# Designing a minibinder against dUTPase

The binder covers a patch of strands, loops and a little helix on deoxyuridine 5'-triphosphate nucleotidohydrolase (dUTPase) from Pseudomonadota. This surface mixes nonpolar side chains with threonines, several acidic residues and an arginine.

Target sequence: MKLDLKILDARMRDYLPKYATTGSAGLDLRACLDAPVTLKPGDTALVPTGLAIHLADPGYAALILPRSGLGHKHGIVLGNLVGLIDSDYQGELMISTWNRGQTEFVLNPFERLAQLVIVPVVQATFNIVGDFAQSDRGAGGFGSTGRH

Starting design, a helical minibinder of 93 residues: GVLALFLRMKRLADRGSPGDLEEALRVLDRVEQELRDQPEYRVLLANIRYALARAEDDPDAKRRAERLIRNGFVLVAQQQGISQAEAEAMLDQ

Predicted complex (target, then binder):
């Protein structure tokens, strides 16, 4: 799909998100910083990306997810666990960054920090019911006991 | 409170004279004090400070300061239960 991208910080022209391979699900997001930032164990920080997107189509959302290597090796994940970007959001993409690790982590300007994944979504409306139509599974999560 | 400080900082940065930018940095000192117990804003506030310090001589830094000040206002306003739409309306006054 074509995704509208607004470059909010001109320095990001050299660091536009891209898929690393044809099979990649996520676009790399980078820290748009003026200077290195040290995250102590337990720190959470809101990190700008210098970029904005506009999905426009409510059939899609974007997810900001941690990078597996950064999370596994350094304990750098997201303070909101997953960033959900609504289709009508047009503001700067911000990465809530959490050092859940045991050592300090230095975040350098323009380093890859997270990834952006575009997903199809649906909006639901409720039909309020008194009972569900019976299915083969039903409420059988507890298992039915056979009475002989 | 802290939201009023952000609005003052925004107006000063928008005007952008050397005196306004110096005063914006003094307002930022007060914002940092008000948010001292909320370290999640530390990076954003540091980036605002760096951009304001360069804004007189660098139009890109001025635009970054303006952008980041608006971001900070919206994020703090949302933490106080103000919707994004309400926060944007306050900024546009």
């Amino acid at each position: 799909m074509k995704l509208d991208l607004k470059i909010l910080d001109a320095r990001m022209r050299d660091y536009l998100p891209k898929y690393a391979t044809t099979g990649s699900a996520g676009l790399d997001l980078r820290a748009c910083l003026d200077a290195p930032v040290t995250l102590k164990p337990g720190d959470t920080a809101l990190v700008p990306t210098g970029l904005a997107i506009h999905l426009a189509d409510p059939g899609y959302a974007a997810l900001i997810l941690p990078r597996s290597g950064l999370g596994h090796k350094h304990g750098i994940v997201l303070g909101n666990l997953v960033g959900l970007i609504d289709s009508d959001y047009q503001g700067e993409l911000m990465i809530s960054t959490w050092n859940r690790g045991q050592t300090e982590f230095v975040l350098n300007p323009f380093e890859r920090l997270a990834q952006l994944v575009i997903v199809p979504v649906v909006q639901a409306t409720f039909n309020i019911v008194g009972d569900f139509a019976q299915s083969d599974r039903g409420a059988g999560g507890f298992g039915s006991t056979g009475r002989h | 409170g802290v939201l009023a400080l952000f609005l003052r900082m925004k107006r000063l940065a928008d005007r952008g004279s050397p005196g306004d930018l110096e005063e914006a940095l003094r307002v930022l000192d007060r914002v940092e004090q008000e948010l001292r117990d909320q370290p999640e804003y530390r990076v954003l506030l540091a980036n605002i400070r760096y951009a304001l310090a360069r804004a007189e001589d660098d139009p890109d830094a001025k635009r970054r300061a303006e952008r980041l000040i608006r971001n900070g206002f919206v994020l703090v306003a949302q933490q106080q239960g103000i919707s994004q739409a309400e926060a944007e309306a306050m900024l546009d006054q």

None of these binders has been made or assayed, so every structure and outcome is a computed prediction. Each round applies its edits to the running best, initially the starting design, and is compared with it.

## Round 1: R67K

Binder R67, in helix 4, rests against target L8, hydrogen-bonds to its backbone and forms a salt bridge with target E92. How does lysine compare?

Result: R67K is far inferior by the score. The binder can no longer be placed with confidence. Lysine keeps the charge, so arginine's reach and broad hydrogen-bonding tip probably matter.

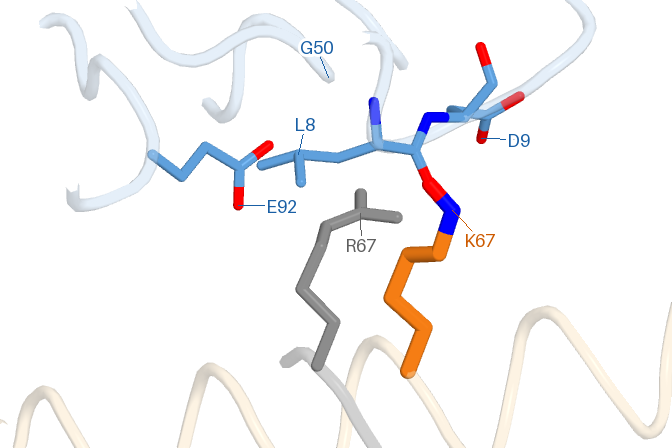
R67K near target L8, D9 and E92, with the old side chain gray, the new one orange and the target's residues blue. Dashes in these pictures mark polar contacts in a single prediction; the text goes by what most predictions agree on, which may be fewer bonds.

## Round 2: R42E+N47W

In binder helix 3, R42 pairs with target D43 and bonds to the backbone of target T38, while N47 grazes target C32, L33, D34 and P48. What follows from R42E+N47W?

Result: The score rates the pair far inferior, and no reliable complex emerges. Glutamate may repel target D43, or tryptophan may be too bulky; the effects cannot be separated.

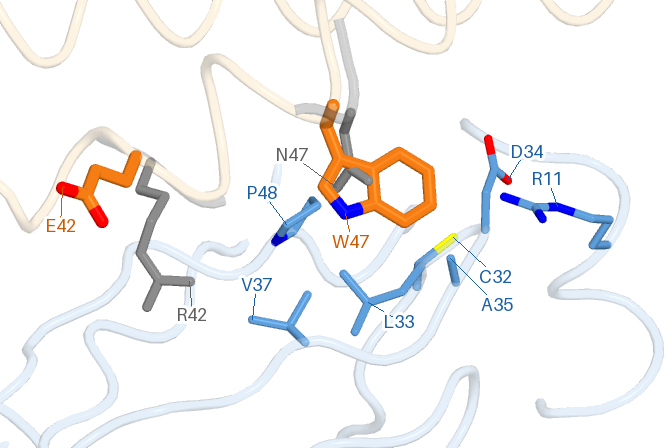
N47W and R42E, with target residues including L33, D34, V37 and P48.

## Round 3: P39G+Y50L

Also in binder helix 3, P39 brushes target T44 and Y50 lies against target D34. How does P39G+Y50L fare?

Result: It is superior by the score and becomes the running best. Both positions keep their contacts. Binder N47 gains a hydrogen bond to the backbone of target D34, and binder R54 a salt bridge to its side chain, while binder R67 loses its bond to target L8. The smaller leucine may let its neighbours approach the target, though the glycine could also contribute.

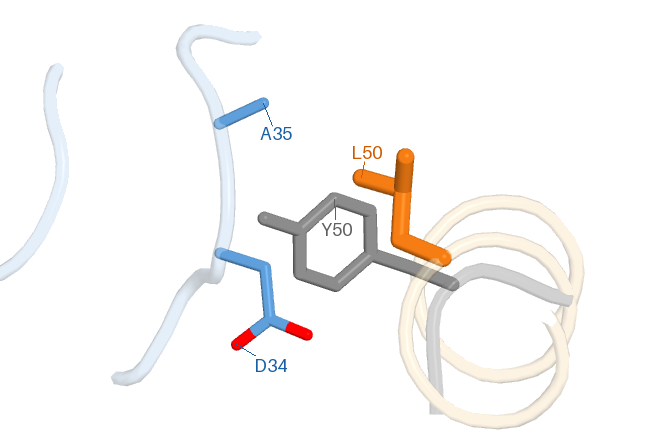
Y50L beside target D34 and A35.

## Round 4: V43I

Binder V43, in helix 3, sits against the nonpolar target residues V37 and A45. What does one more carbon do?

Result: V43I proves inferior by the score. Isoleucine meets the same two residues, so the contacts offer no clear cause. The space may simply fit valine more closely.

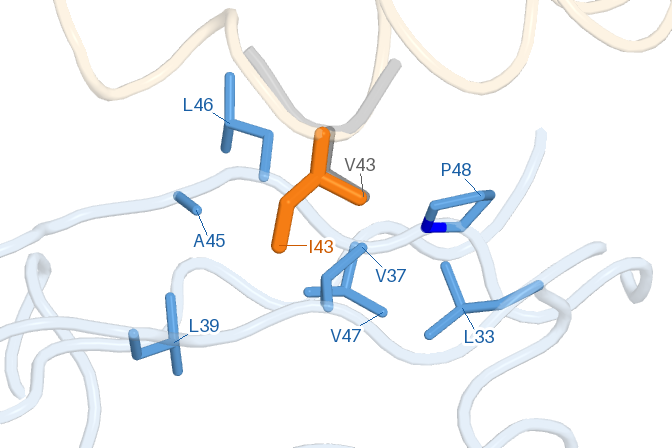
V43I among target V37, L39, A45 and V47.

## Round 5: A51L

Binder A51, in helix 3, only skims target D34. What happens with leucine here?

Result: By the score, A51L is inferior. Leucine now presses against target D34, and binder Q84 picks up contact with target Y89. Covering a carboxylate with hydrocarbon may cost more in lost hydration than the packing returns.

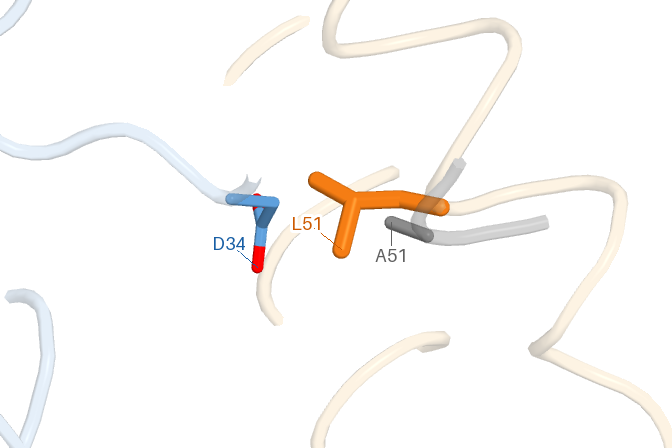
A51L beside target D34.

## Round 6: L50F+A51V

Binder L50 leans on target D34, which binder A51 hardly reaches. How does L50F+A51V compare?

Result: This variant is inferior by the score, and its placement on the target is uncertain. Two larger nonpolar side chains may crowd the acidic loop, but neither can be blamed alone.

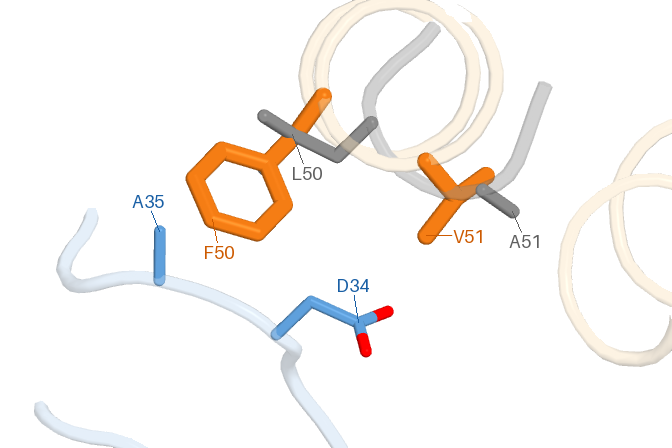
L50F and A51V near target D34 and A35.

## Round 7: E40V+L91A

Binder E40, in helix 3, shares a backbone hydrogen bond with target L46. Binder L91, in helix 5, has no lasting target contact. What comes of E40V+L91A?

Result: The score ranks it superior, and both edits are carried forward. V40 keeps the backbone bond and rests on target T44, A91 makes no steady contact, and binder Q84 gains contact with target Y89. Valine plausibly suits the threonine's methyl group, although this round does not isolate it.

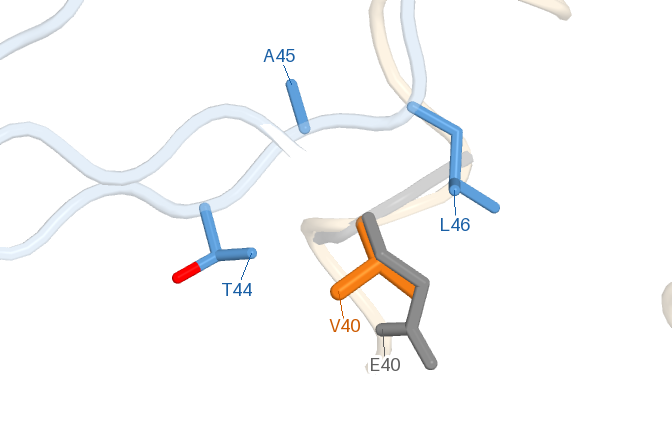
E40V alongside target T44, A45 and L46.

## Round 8: L7E+V40E

Binder L7, in helix 1, makes no steady target contact, while binder V40 touches target T44 and bonds to the backbone of target L46. What does glutamate at both positions do?

Result: L7E+V40E is inferior by the score. E40 keeps both contacts and even adds a backbone bond to target T44, so lost contacts are not the explanation. Its charge may be unwelcome near target D43, or E7 may unsettle the binder's fold.

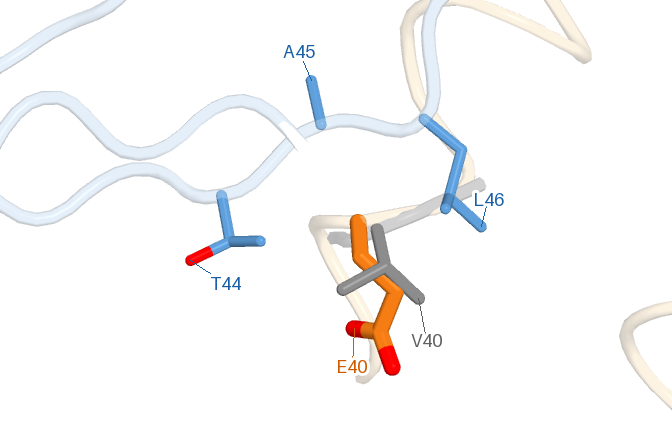
V40E alongside target T44, A45 and L46.

## Round 9: R54A

Binder R54, in helix 3, forms a salt bridge with target D34. What is the effect of alanine?

Result: R54A is about level by the score, and the running best keeps R54. The bridge disappears, as does one between binder R64 and target D9. Exposed salt bridges often bring little net gain because water competes for the charges, which may apply here.

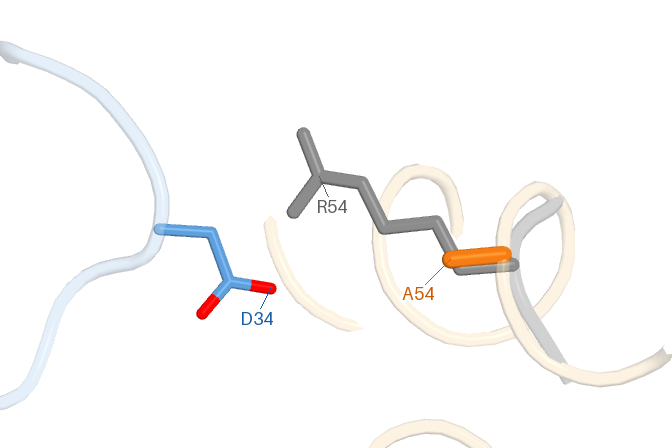
R54A near target D34.

## Round 10: A46E

Binder A46, in helix 3, has no consistent contact with the target. How does glutamate fare?

Result: Superior by the score, A46E joins the running best. The glutamate only brushes target V37, which does not explain the gain. A more polar helix surface is one possibility.

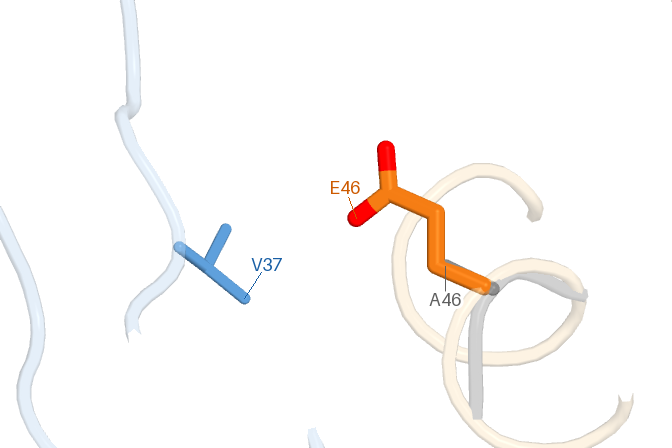
A46E near target V37.

## Round 11: R54Q+R64Y

Binder R54 now lacks a steady partner on the target. Binder R64, in helix 4, bridges target D9 and D34, lying against both D34 and the like-charged target R11. What follows from R54Q+R64Y?

Result: The pair is far inferior by the score, with no dependable bound arrangement. Since removing R54 earlier makes little difference, the loss of R64 is the likelier cause.

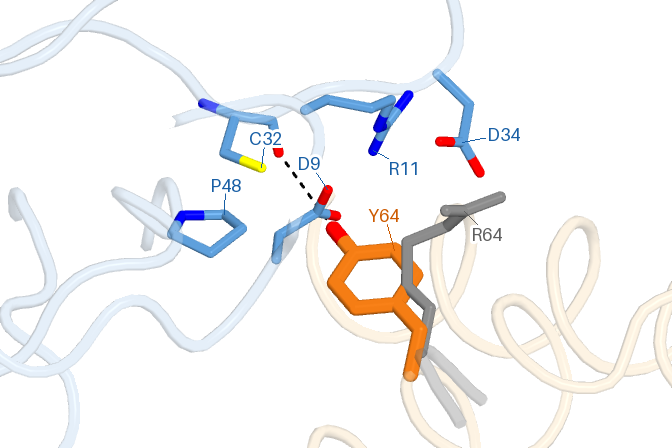
R64Y among target D9, R11 and D34.

## Round 12: R64Q

Binder R64 pairs with target D9 and D34 while sitting near the positive charge of target R11. How does neutral glutamine compare?

Result: The score marks R64Q as inferior. Glutamine bonds to the backbone of target L8 and touches target D9, but both salt bridges go, and binder R54 now lies near target R11. Attraction to the two aspartates seems to outweigh any repulsion that R64 feels.

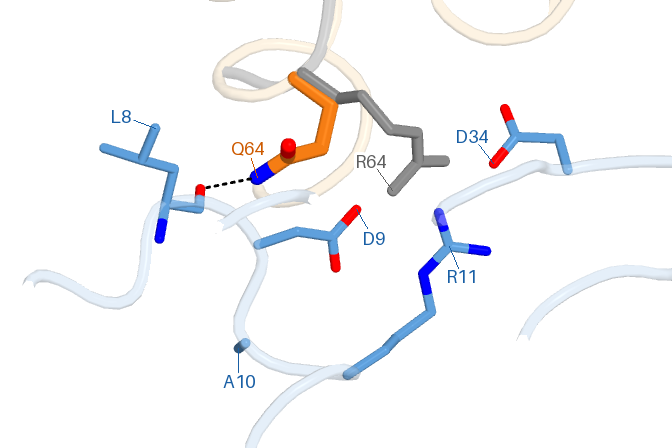
R64Q near target L8, D9, R11 and D34.

## Round 13: N47S

Binder N47 rests on target L33 and hydrogen-bonds to the backbone of target D34. What happens with serine?

Result: N47S is superior by the score and is kept. Serine only grazes those residues, and binder R64 stops packing against target D34 while keeping the salt bridge. The contacts do not account for the gain; perhaps a smaller side chain eases crowding.

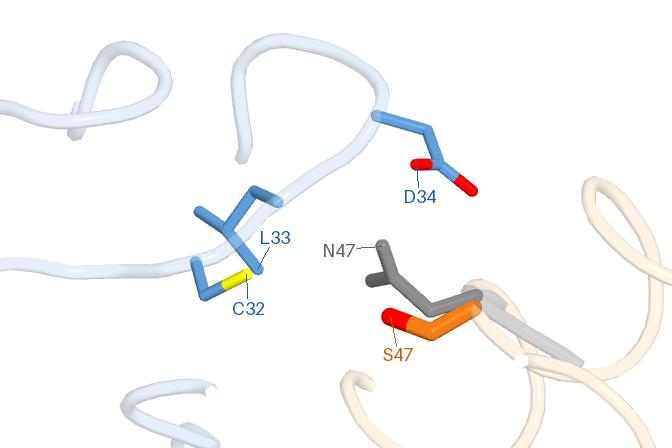
N47S beside target C32, L33 and D34.

## Round 14: L44V+R67Y

Binder L44, in helix 3, lightly touches target L46. Binder R67 lies on target L8 and now bridges target D9 and E92. How does L44V+R67Y fare?

Result: It comes out far inferior by the score. V44 skims target L46 and M94. Y67 meets target L8 and E92 and bonds to the latter's backbone, but both salt bridges vanish, and binder L68 leaves target P48. Losing the arginine is the likely cause, given round 1, though L44V may contribute.

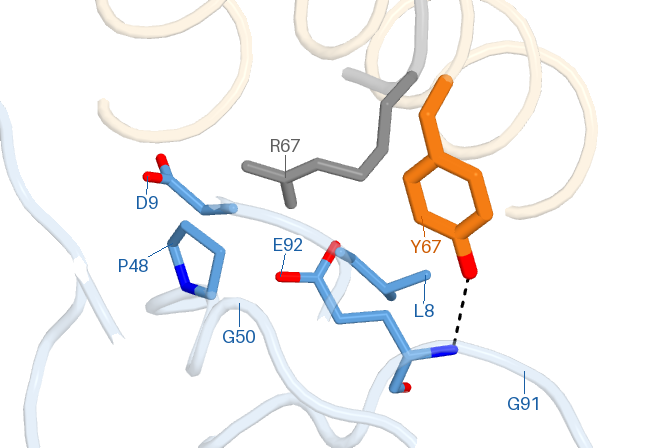
R67Y among target L8, D9, P48 and E92.

## Round 15: R64H

Binder R64 still bridges target D9 and D34 and rests against target R11. What does histidine do here?

Result: By the score, R64H is far inferior. Histidine touches and hydrogen-bonds to target D9, and binder R67 gains packing against target E92. Shorter and mostly uncharged, histidine probably cannot hold both aspartates.

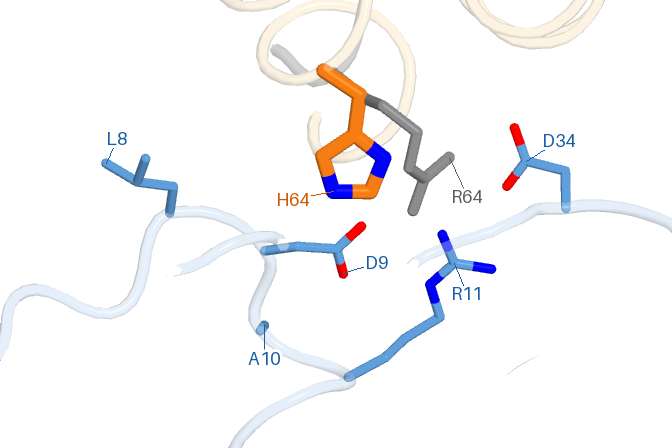
R64H near target D9, R11 and D34.

## The final design

The overall best is the design from round 13, carrying P39G+E40V+A46E+N47S+Y50L+L91A. It is far superior to the start by the score, and its interface is predicted with confidence.

Final sequence: GVLALFLRMKRLADRGSPGDLEEALRVLDRVEQELRDQGVYRVLLESIRLALARAEDDPDAKRRAERLIRNGFVLVAQQQGISQAEAEAMADQ

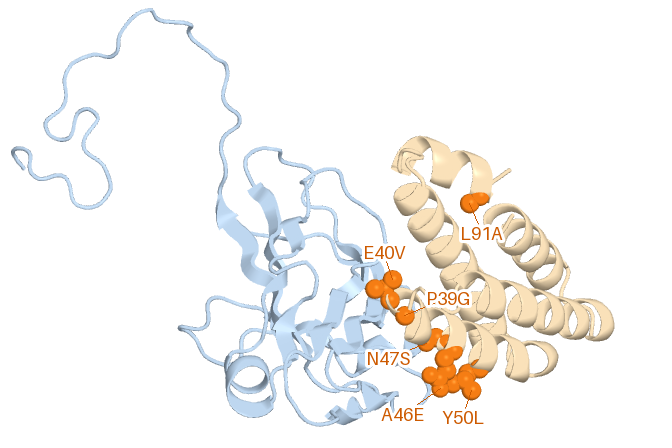
The final complex, with the target pale blue, the binder pale orange and side chains that differ from the start as orange spheres.

## What this target wants from a binder

The predictions favor two arginines on binder helix 4: R64 for target D9 and D34, and R67 for target D9 and E92. Every variant replacing either is inferior, even with lysine at 67. Binder L68, N71, L75 and Q84 meet target P48, E92, L46 and Y89 respectively, though no edit probes them.

On binder helix 3, the favored design has V40 bonding to the backbone of target T44 and L46, Y41 against target L46, R42 paired with target D43, and a compact V43 on target V37 and A45. It also has glutamate at binder position 46 and, around target D34, a small serine at 47, leucine at 50 and alanine at 51. Binder R54 appears dispensable.

The predictions argue against added bulk at binder positions 43 and 51. Less certainly, because the evidence comes from paired edits, they also disfavor aromatic residues at 47 and 50 and glutamate at 40 and 42.